Q: What surface does this 70-residue minibinder cover on its target, the endospore appendages core domain-containing protein from Halobacillus yeomjeoni?

Target: MSSCSANGSSDICGNFRLPCNSGLIDIFNIVGNKKKATGSITIFFDTGCSDHLQIVIEDSKNCQLVFTVNEGSTRTLVVDDFVKIQLSCPHCSNLKPCVGKYCLDYKLKAIKKEYYY

Starting binder: NKIEEELRKIAKKYGYDFDNVSVKEAYDVGEEYEKKNPDLDVLLFPSDGAYYIQVEEKGKLLFRRKFPLQ

Folding the sequences together gives this model.
Amino acid sequence: MSSCSANGSSDICGNFRLPCNSGLIDIFNIVGNKKKATGSITIFFDTGCSDHLQIVIEDSKNCQLVFTVNEGSTRTLVVDDFVKIQLSCPHCSNLKPCVGKYCLDYKLKAIKKEYYY
Amino acid sequence: NKIEEELRKIAKKYGYDFDNVSVKEAYDVGEEYEKKNPDLDVLLFPSDGAYYIQVEEKGKLLFRRKFPLQ
Repeated sequence: MSSCSANGSSDICGNFRLPCNSGLIDIFNIVGNKKKATGSITIFFDTGCSDHLQIVIEDSKNCQLVFTVNEGSTRTLVVDDFVKIQLSCPHCSNLKPCVGKYCLDYKLKAIKKEYYY
Repeated sequence: NKIEEELRKIAKKYGYDFDNVSVKEAYDVGEEYEKKNPDLDVLLFPSDGAYYIQVEEKGKLLFRRKFPLQ
């Protein structure tokens, strides 16, 4: 079990409970437009009405990457640039909510200019 | 708590009840706070049927508050 750190790197763990067919629900937001995160994103999909969750990761350029995690499985993604993470329970064979856990290990960095001014 | 007091002041300015803000309202408050305090970072994340607003300075936790979902 790793300990929490207050010195330039952080971790957040939480739970999610997504209504079936709810659309995208935010599980992590960096407020503002000055910083991005680099680190690991771990999603455990415990159980629900879908055989998979969608994981949507938005980077500092507002580009979105989409991943999935199967029911009963854990997925860890290592991402150099993220500002928002969203989950979706996209399919509905019944009304059981999609539940699970997430952990983030991250460091915040200033967003670099992509070109001169 | 100075951070909480400033967040409440911003919420009042926007016409929000700080003790019962939605996630969108919390984002609005956090965004204004971050603009006024450019060396601080503001994060939002959910857990256990609630969500948290977190303020950090260079990775150091300065403030965290839980809000129930309404």

A: Mostly strands. The binder's first strand pairs with the backbone of target Asn29 and Val31, beside a hydrophobic patch formed by target Phe28, Ile30 and Tyr106. Every structure and binding outcome here is computed, not measured. Each mutant is built on and compared with the reference, the best design so far.

Q: Binder Leu43 rests on that patch, and Asp48 hydrogen-bonds to target Asn15. Would L43T+D48S hurt the binder's grip?

A: Yes, predicted binding weakens greatly. No reliable pose emerges, so lost hydrophobic packing is only a possible cause.

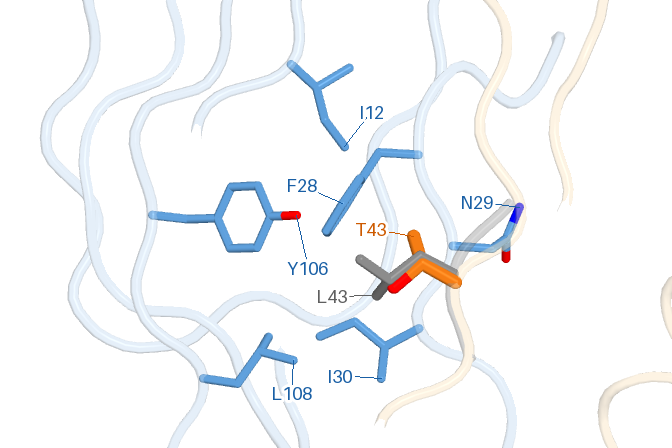
L43T near target Phe28, Ile30 and Tyr106, with the old side chain gray, the new orange and target residues blue. Only one of the repeated predictions is pictured each time, with dashes for its possible hydrogen bonds; only those that persist from model to model count as bonds in the text.

Q: Binder Tyr27 touches target Val31 and bonds to Gly32's backbone; binder Glu34 meets target Lys34. Does Y27E+E34Y weaken or strengthen the association?

A: It is predicted to weaken it. The placement is uncertain, but losing tyrosine's contacts may matter.

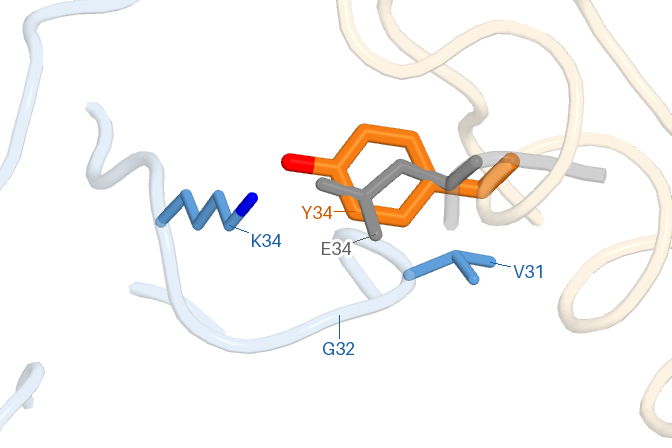
E34Y beside target Val31, Gly32 and Lys34.

Q: Binder Tyr14 and Lys36 lack steady contacts, while Ser47 bonds to target Asn15's backbone. Sort Y14K+K36E+S47A: stronger, weaker or no change?

A: Weaker, as modelled. With no dependable pose, contacts cannot explain why.

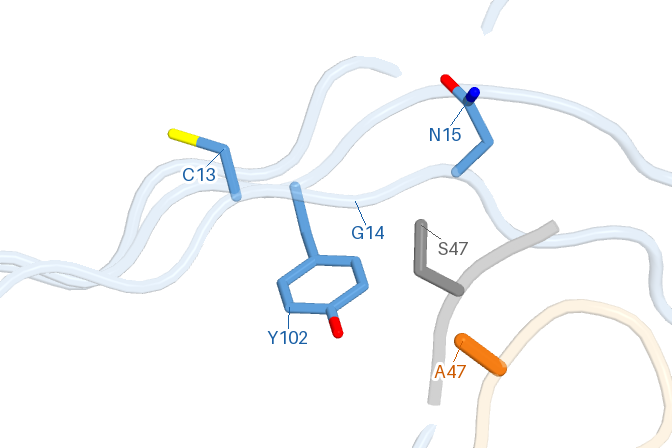
S47A beside target Gly14 and Asn15.

Q: Binder Glu31 grazes target Val31, and Phe45 leans on target Ile12. Tell me whether E31Q+F45G affects binding.

A: It seems to: predicted binding falls sharply, with no settled pose. Glycine probably sacrifices packing and loosens the strand.

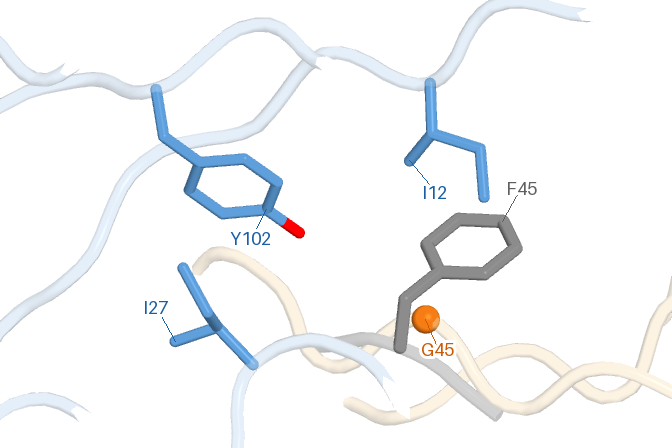
F45G near target Ile12, Ile27 and Tyr102.

Q: Binder Leu44 pairs with target Asn29's backbone and touches Val31. Would E34R+L44M, which also changes target Lys34's neighbour, hurt the grip?

A: Yes, binding is expected to weaken. The geometry is unclear, though arginine might repel that lysine.

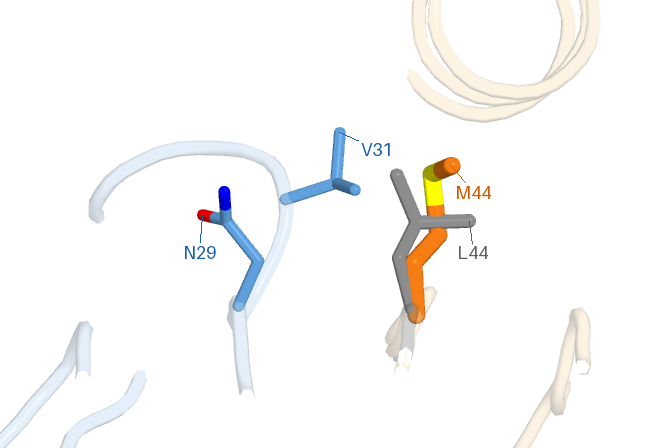
L44M beside target Asn29 and Val31.

Q: Binder Pro46 touches target Ile27, and its backbone bonds to target Tyr102. Binder Leu43 covers the hydrophobic patch. Does L43T+P46W weaken or strengthen the association?

A: Weakens it, in the prediction, leaving no trustworthy pose. Threonine may be too polar, or tryptophan too bulky.

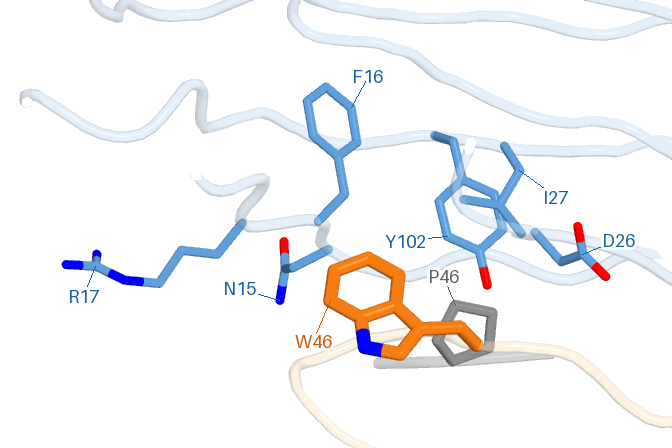
P46W laid onto the reference pose, near target Ile27 and Tyr102.

Q: E34Q+P46S replaces that same proline and the glutamate against target Lys34. Stronger, weaker or no change?

A: Much stronger, by prediction, and it becomes the reference. Binder Ser46 gains a backbone bond with target Ile27, plausibly because proline lacks the necessary amide hydrogen. Tryptophan has one too, but is bulky and comes paired with L43T. Binder Phe45 now reaches target Phe28, and Asp48 adds packing and a backbone bond with target Asn15. Binder Gln34 makes only light contact; neither swap is isolated.

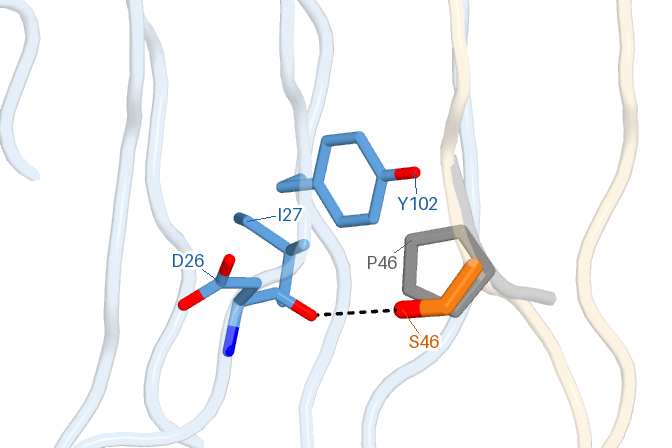
P46S beside target Asp26, Ile27 and Tyr102.

Q: Binder Asp48 holds target Asn15, and Glu56, on the second strand, bonds to target Ser10 and Tyr106. Does D48H+E56L affect binding?

A: Apparently: computed binding weakens. His48 still contacts target Asn15 but loses the backbone pairing, and Leu56 merely brushes target Leu108. The missing hydrogen bonds are the likely cost.

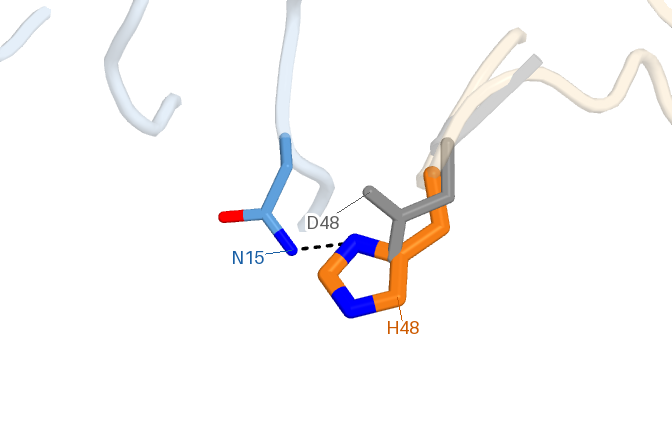
D48H beside target Asn15.

Q: Binder Glu31 skims target Val31 and Gly32, and Leu43 sits on the patch. Would E31L+L43Y hurt the grip?

A: Yes, severely, in the model. Leu31 packs against target Val31 and Tyr43 adds target Leu108, but binder Leu44 leaves Val31 and Glu56 loses its bond to target Tyr106. The larger ring may displace its neighbours.

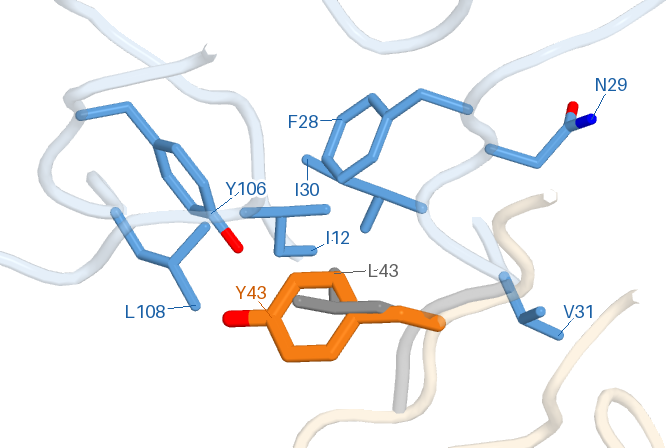
L43Y among target Phe28, Ile30, Tyr106 and Leu108.

Q: Binder Leu44 packs against target Val31, which Glu31 skims; binder Gln54 grazes target Ile12 and Tyr106. Does E31R+L44V+Q54D weaken or strengthen the association?

A: It is predicted to weaken it. Arg31 stays peripheral, Val44 keeps only its backbone bond, and Asp54 loses touch. Contacts with target Gly32 and Tyr106 also go, perhaps outweighing binder Tyr27's new ones with target Asp26 and Asn29.

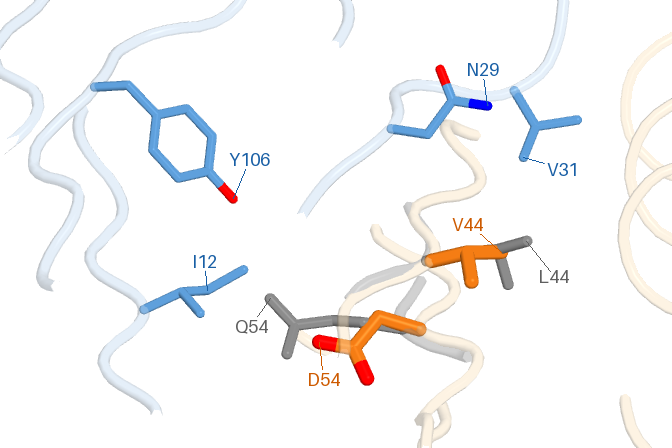
L44V+Q54D near target Ile12, Asn29, Val31 and Tyr106.

Q: Binder Val23 has no steady partner, Ser47 contacts target Gly14 and Asn15, and Lys58 brushes target Gly8. Sort V23Q+S47A+K58D: stronger, weaker or unchanged?

A: Stronger, as computed, making it the new reference. Ala47 keeps target Gly14, while binder Asp48 trades packing on target Asn15 for another bond to its backbone, possibly replacing serine's. Gln23 and Asp58 only graze the target. S47A also appears in an earlier losing mutant, so credit is uncertain.

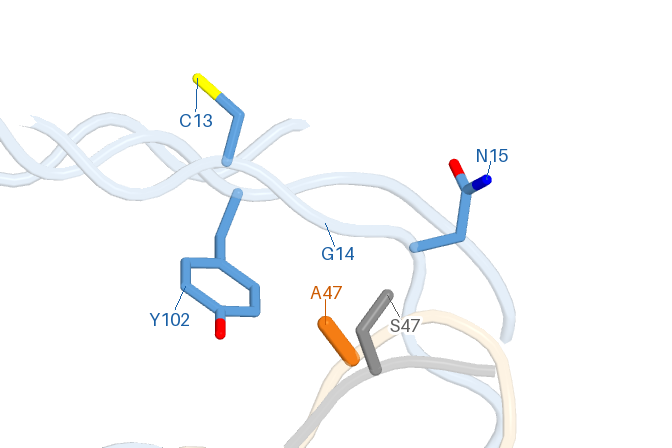
S47A near target Cys13, Gly14 and Asn15.

Q: Binder Asp41 forms a salt bridge with target Lys35 and touches Leu108; binder Ala47 lies against target Gly14. Tell me whether D41K+A47E affects binding.

A: It seems to: predicted binding drops steeply, without a credible pose. Lysine may repel target Lys35, and glutamate may crowd Gly14.

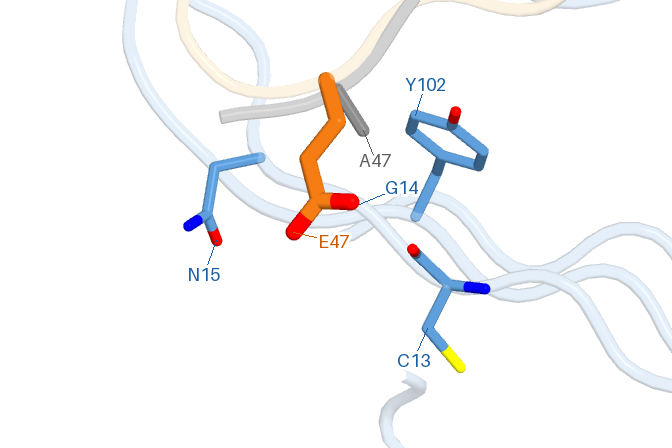
A47E beside target Gly14 and Asn15.

Q: Binder Leu44 and Ser46 pair with the target strand, and Glu56 bonds to target Ser10 and Tyr106. Would L44W+S46A+E56D hurt the grip?

A: Yes, modelled binding is far weaker, and the pose is unresolved. Alanine can still make backbone bonds, so tryptophan's bulk or aspartate's shorter reach seems likelier to blame.

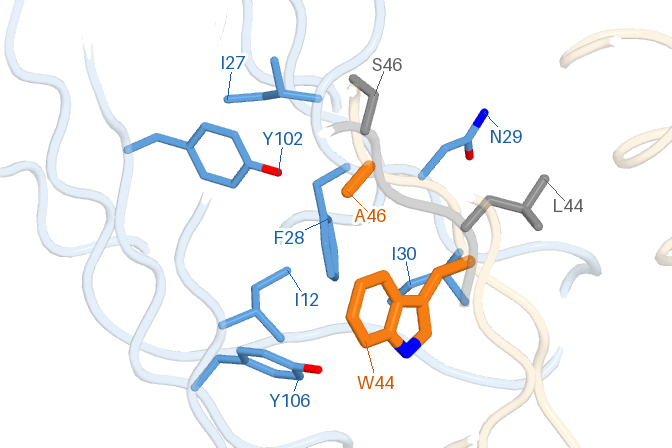
L44W+S46A near target Ile27, Asn29 and Tyr102.

Q: Binder Gln23 grazes target Asp26, and Ser46 bonds to target Asp26, Ile27 and Tyr102. Does Q23F+S46Q weaken or strengthen the association?

A: Neither appreciably, by prediction, so the reference stays. Phe23 rests on target Asp26, and Gln46 preserves serine's bonds, suggesting serine itself is not essential.

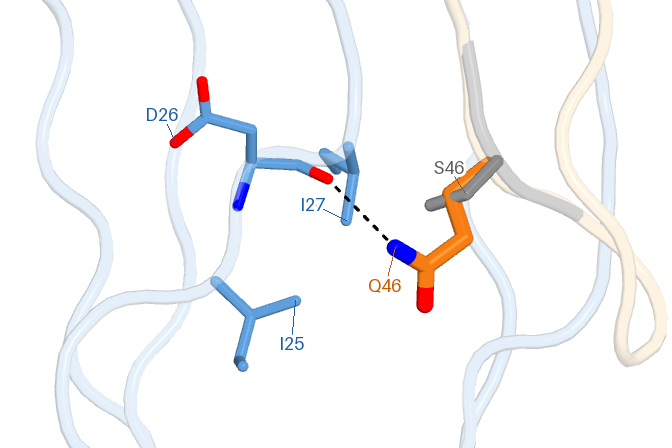
S46Q beside target Ile25, Asp26 and Ile27.

Q: Binder Glu31 brushes target Val31, and Asp48 grips target Asn15 through backbone and side chain. Is E31A+D48G stronger, weaker or unchanged?

A: Weaker, as predicted. Ala31 makes the same light contact, but Gly48 retains only backbone pairing, which points to aspartate's lost side-chain bonds.

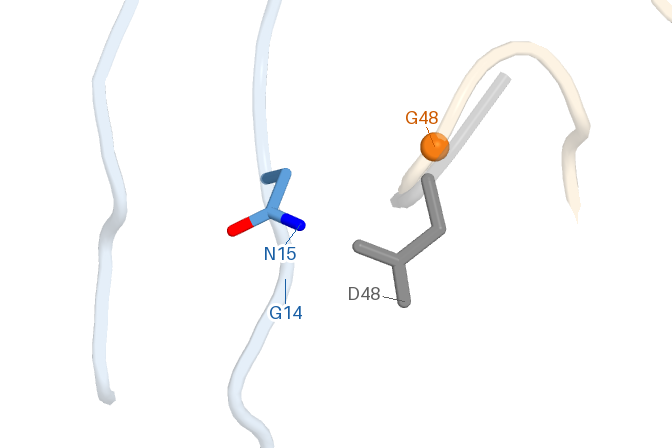
D48G beside target Gly14 and Asn15.

Q: Binder Asp41 bridges to target Lys35, while Val42 pairs with and packs against target Val31. Does D41E+V42E affect binding?

A: It appears to: computed binding weakens greatly. Those contacts survive, so they do not explain it. Placing a charge against hydrophobic target Val31 could be costly.

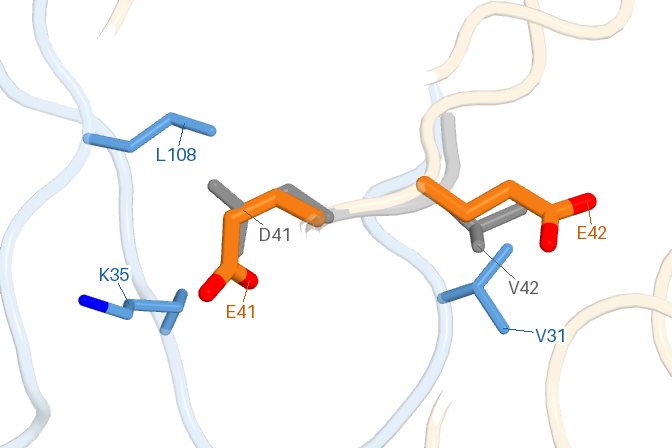
D41E+V42E near target Val31, Lys35 and Leu108.

Q: Binder Gly30 skims target Val31, Asp41 holds target Lys35, and Glu56 bonds to target Ser10 and Tyr106. Would G30F+D41G+E56K hurt the grip?

A: Yes, a large loss is predicted. Lys56 keeps target Tyr106 and bridges to Asp11, but Phe30 adds little and Gly41 forfeits its salt bridge. Lost contacts with target Ser10, Val31 and Gly32 probably contribute.

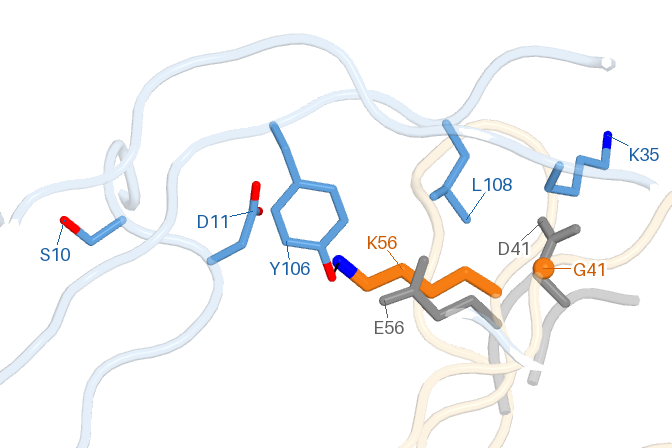
D41G+E56K near target Ser10, Asp11, Lys35 and Tyr106.

Q: Binder Tyr27 engages target Val31 and Gly32, and Gly59's backbone bonds to target Ser10. Does Y27E+G59L weaken or strengthen the association?

A: Weakens it greatly, in the model. Leu59 meets target Lys107 instead, while Glu27 loses tyrosine's contacts and approaches target Asp26, where like charges presumably repel.

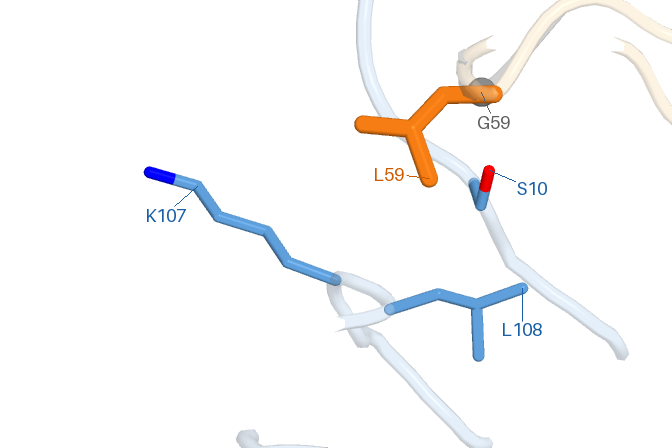
G59L near target Ser10, Lys107 and Leu108.

Q: Binder Leu43 touches target Phe28, Ile30 and Tyr106; binder Tyr51 has no steady contact. Sort L43V+Y51L: stronger, weaker or no change?

A: Stronger, by prediction, and it becomes the reference. Val43 keeps target Phe28 and Ile30, and binder Gln23 now bonds to and packs against target Asp26, although Gly59 releases target Ser10. Valine may suit the strand while staying nonpolar, unlike threonine, but Y51L could contribute indirectly.

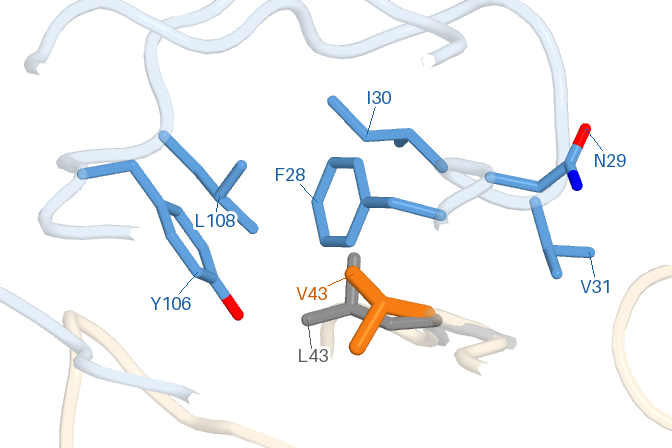
L43V beside target Phe28, Ile30 and Tyr106.

Q: Which design is best overall?

A: The one carrying V23Q+E34Q+L43V+P46S+S47A+Y51L+K58D, predicted to bind far better than the start, with a confidently modelled interface.

Its sequence: NKIEEELRKIAKKYGYDFDNVSQKEAYDVGEEYQKKNPDLDVVLFSADGALYIQVEEDGKLLFRRKFPLQ

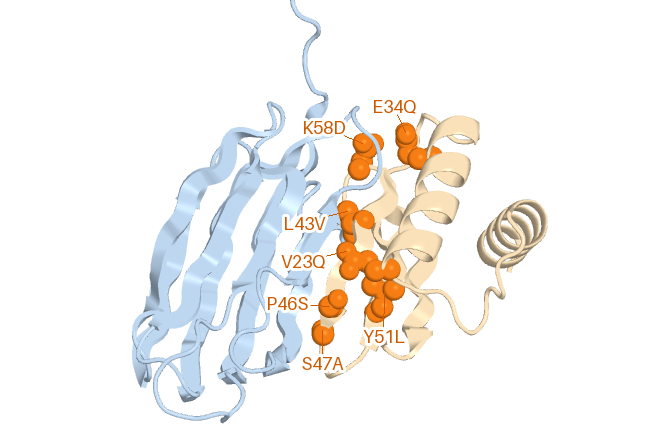
The final complex, target pale blue and binder pale orange, with side chains changed from the start as orange spheres.

Q: What does this target want from a binder?

A: The predictions favor a strand whose positions 42, 44 and 46 pair with the backbone of target Val31, Asn29 and Ile27. They favor modest hydrophobic side chains at binder positions 42 to 44, phenylalanine at 45, serine or glutamine over proline at 46, and something small at 47, against target Gly14.

Polar anchors surround that strand: binder Asp41 for target Lys35, binder Asp48 for target Asn15, and binder Glu56 for target Ser10 and Tyr106. From the binder's second helix, Tyr27 covers target Val31 and Gly32.

Because the swaps come in groups, each preference is an inference. Still, the predictions argue against large aromatics at binder positions 43 and 44, threonine at 43, glutamate at 27, 42 or 47, glycine within the pairing strand, and removing the acidic anchors.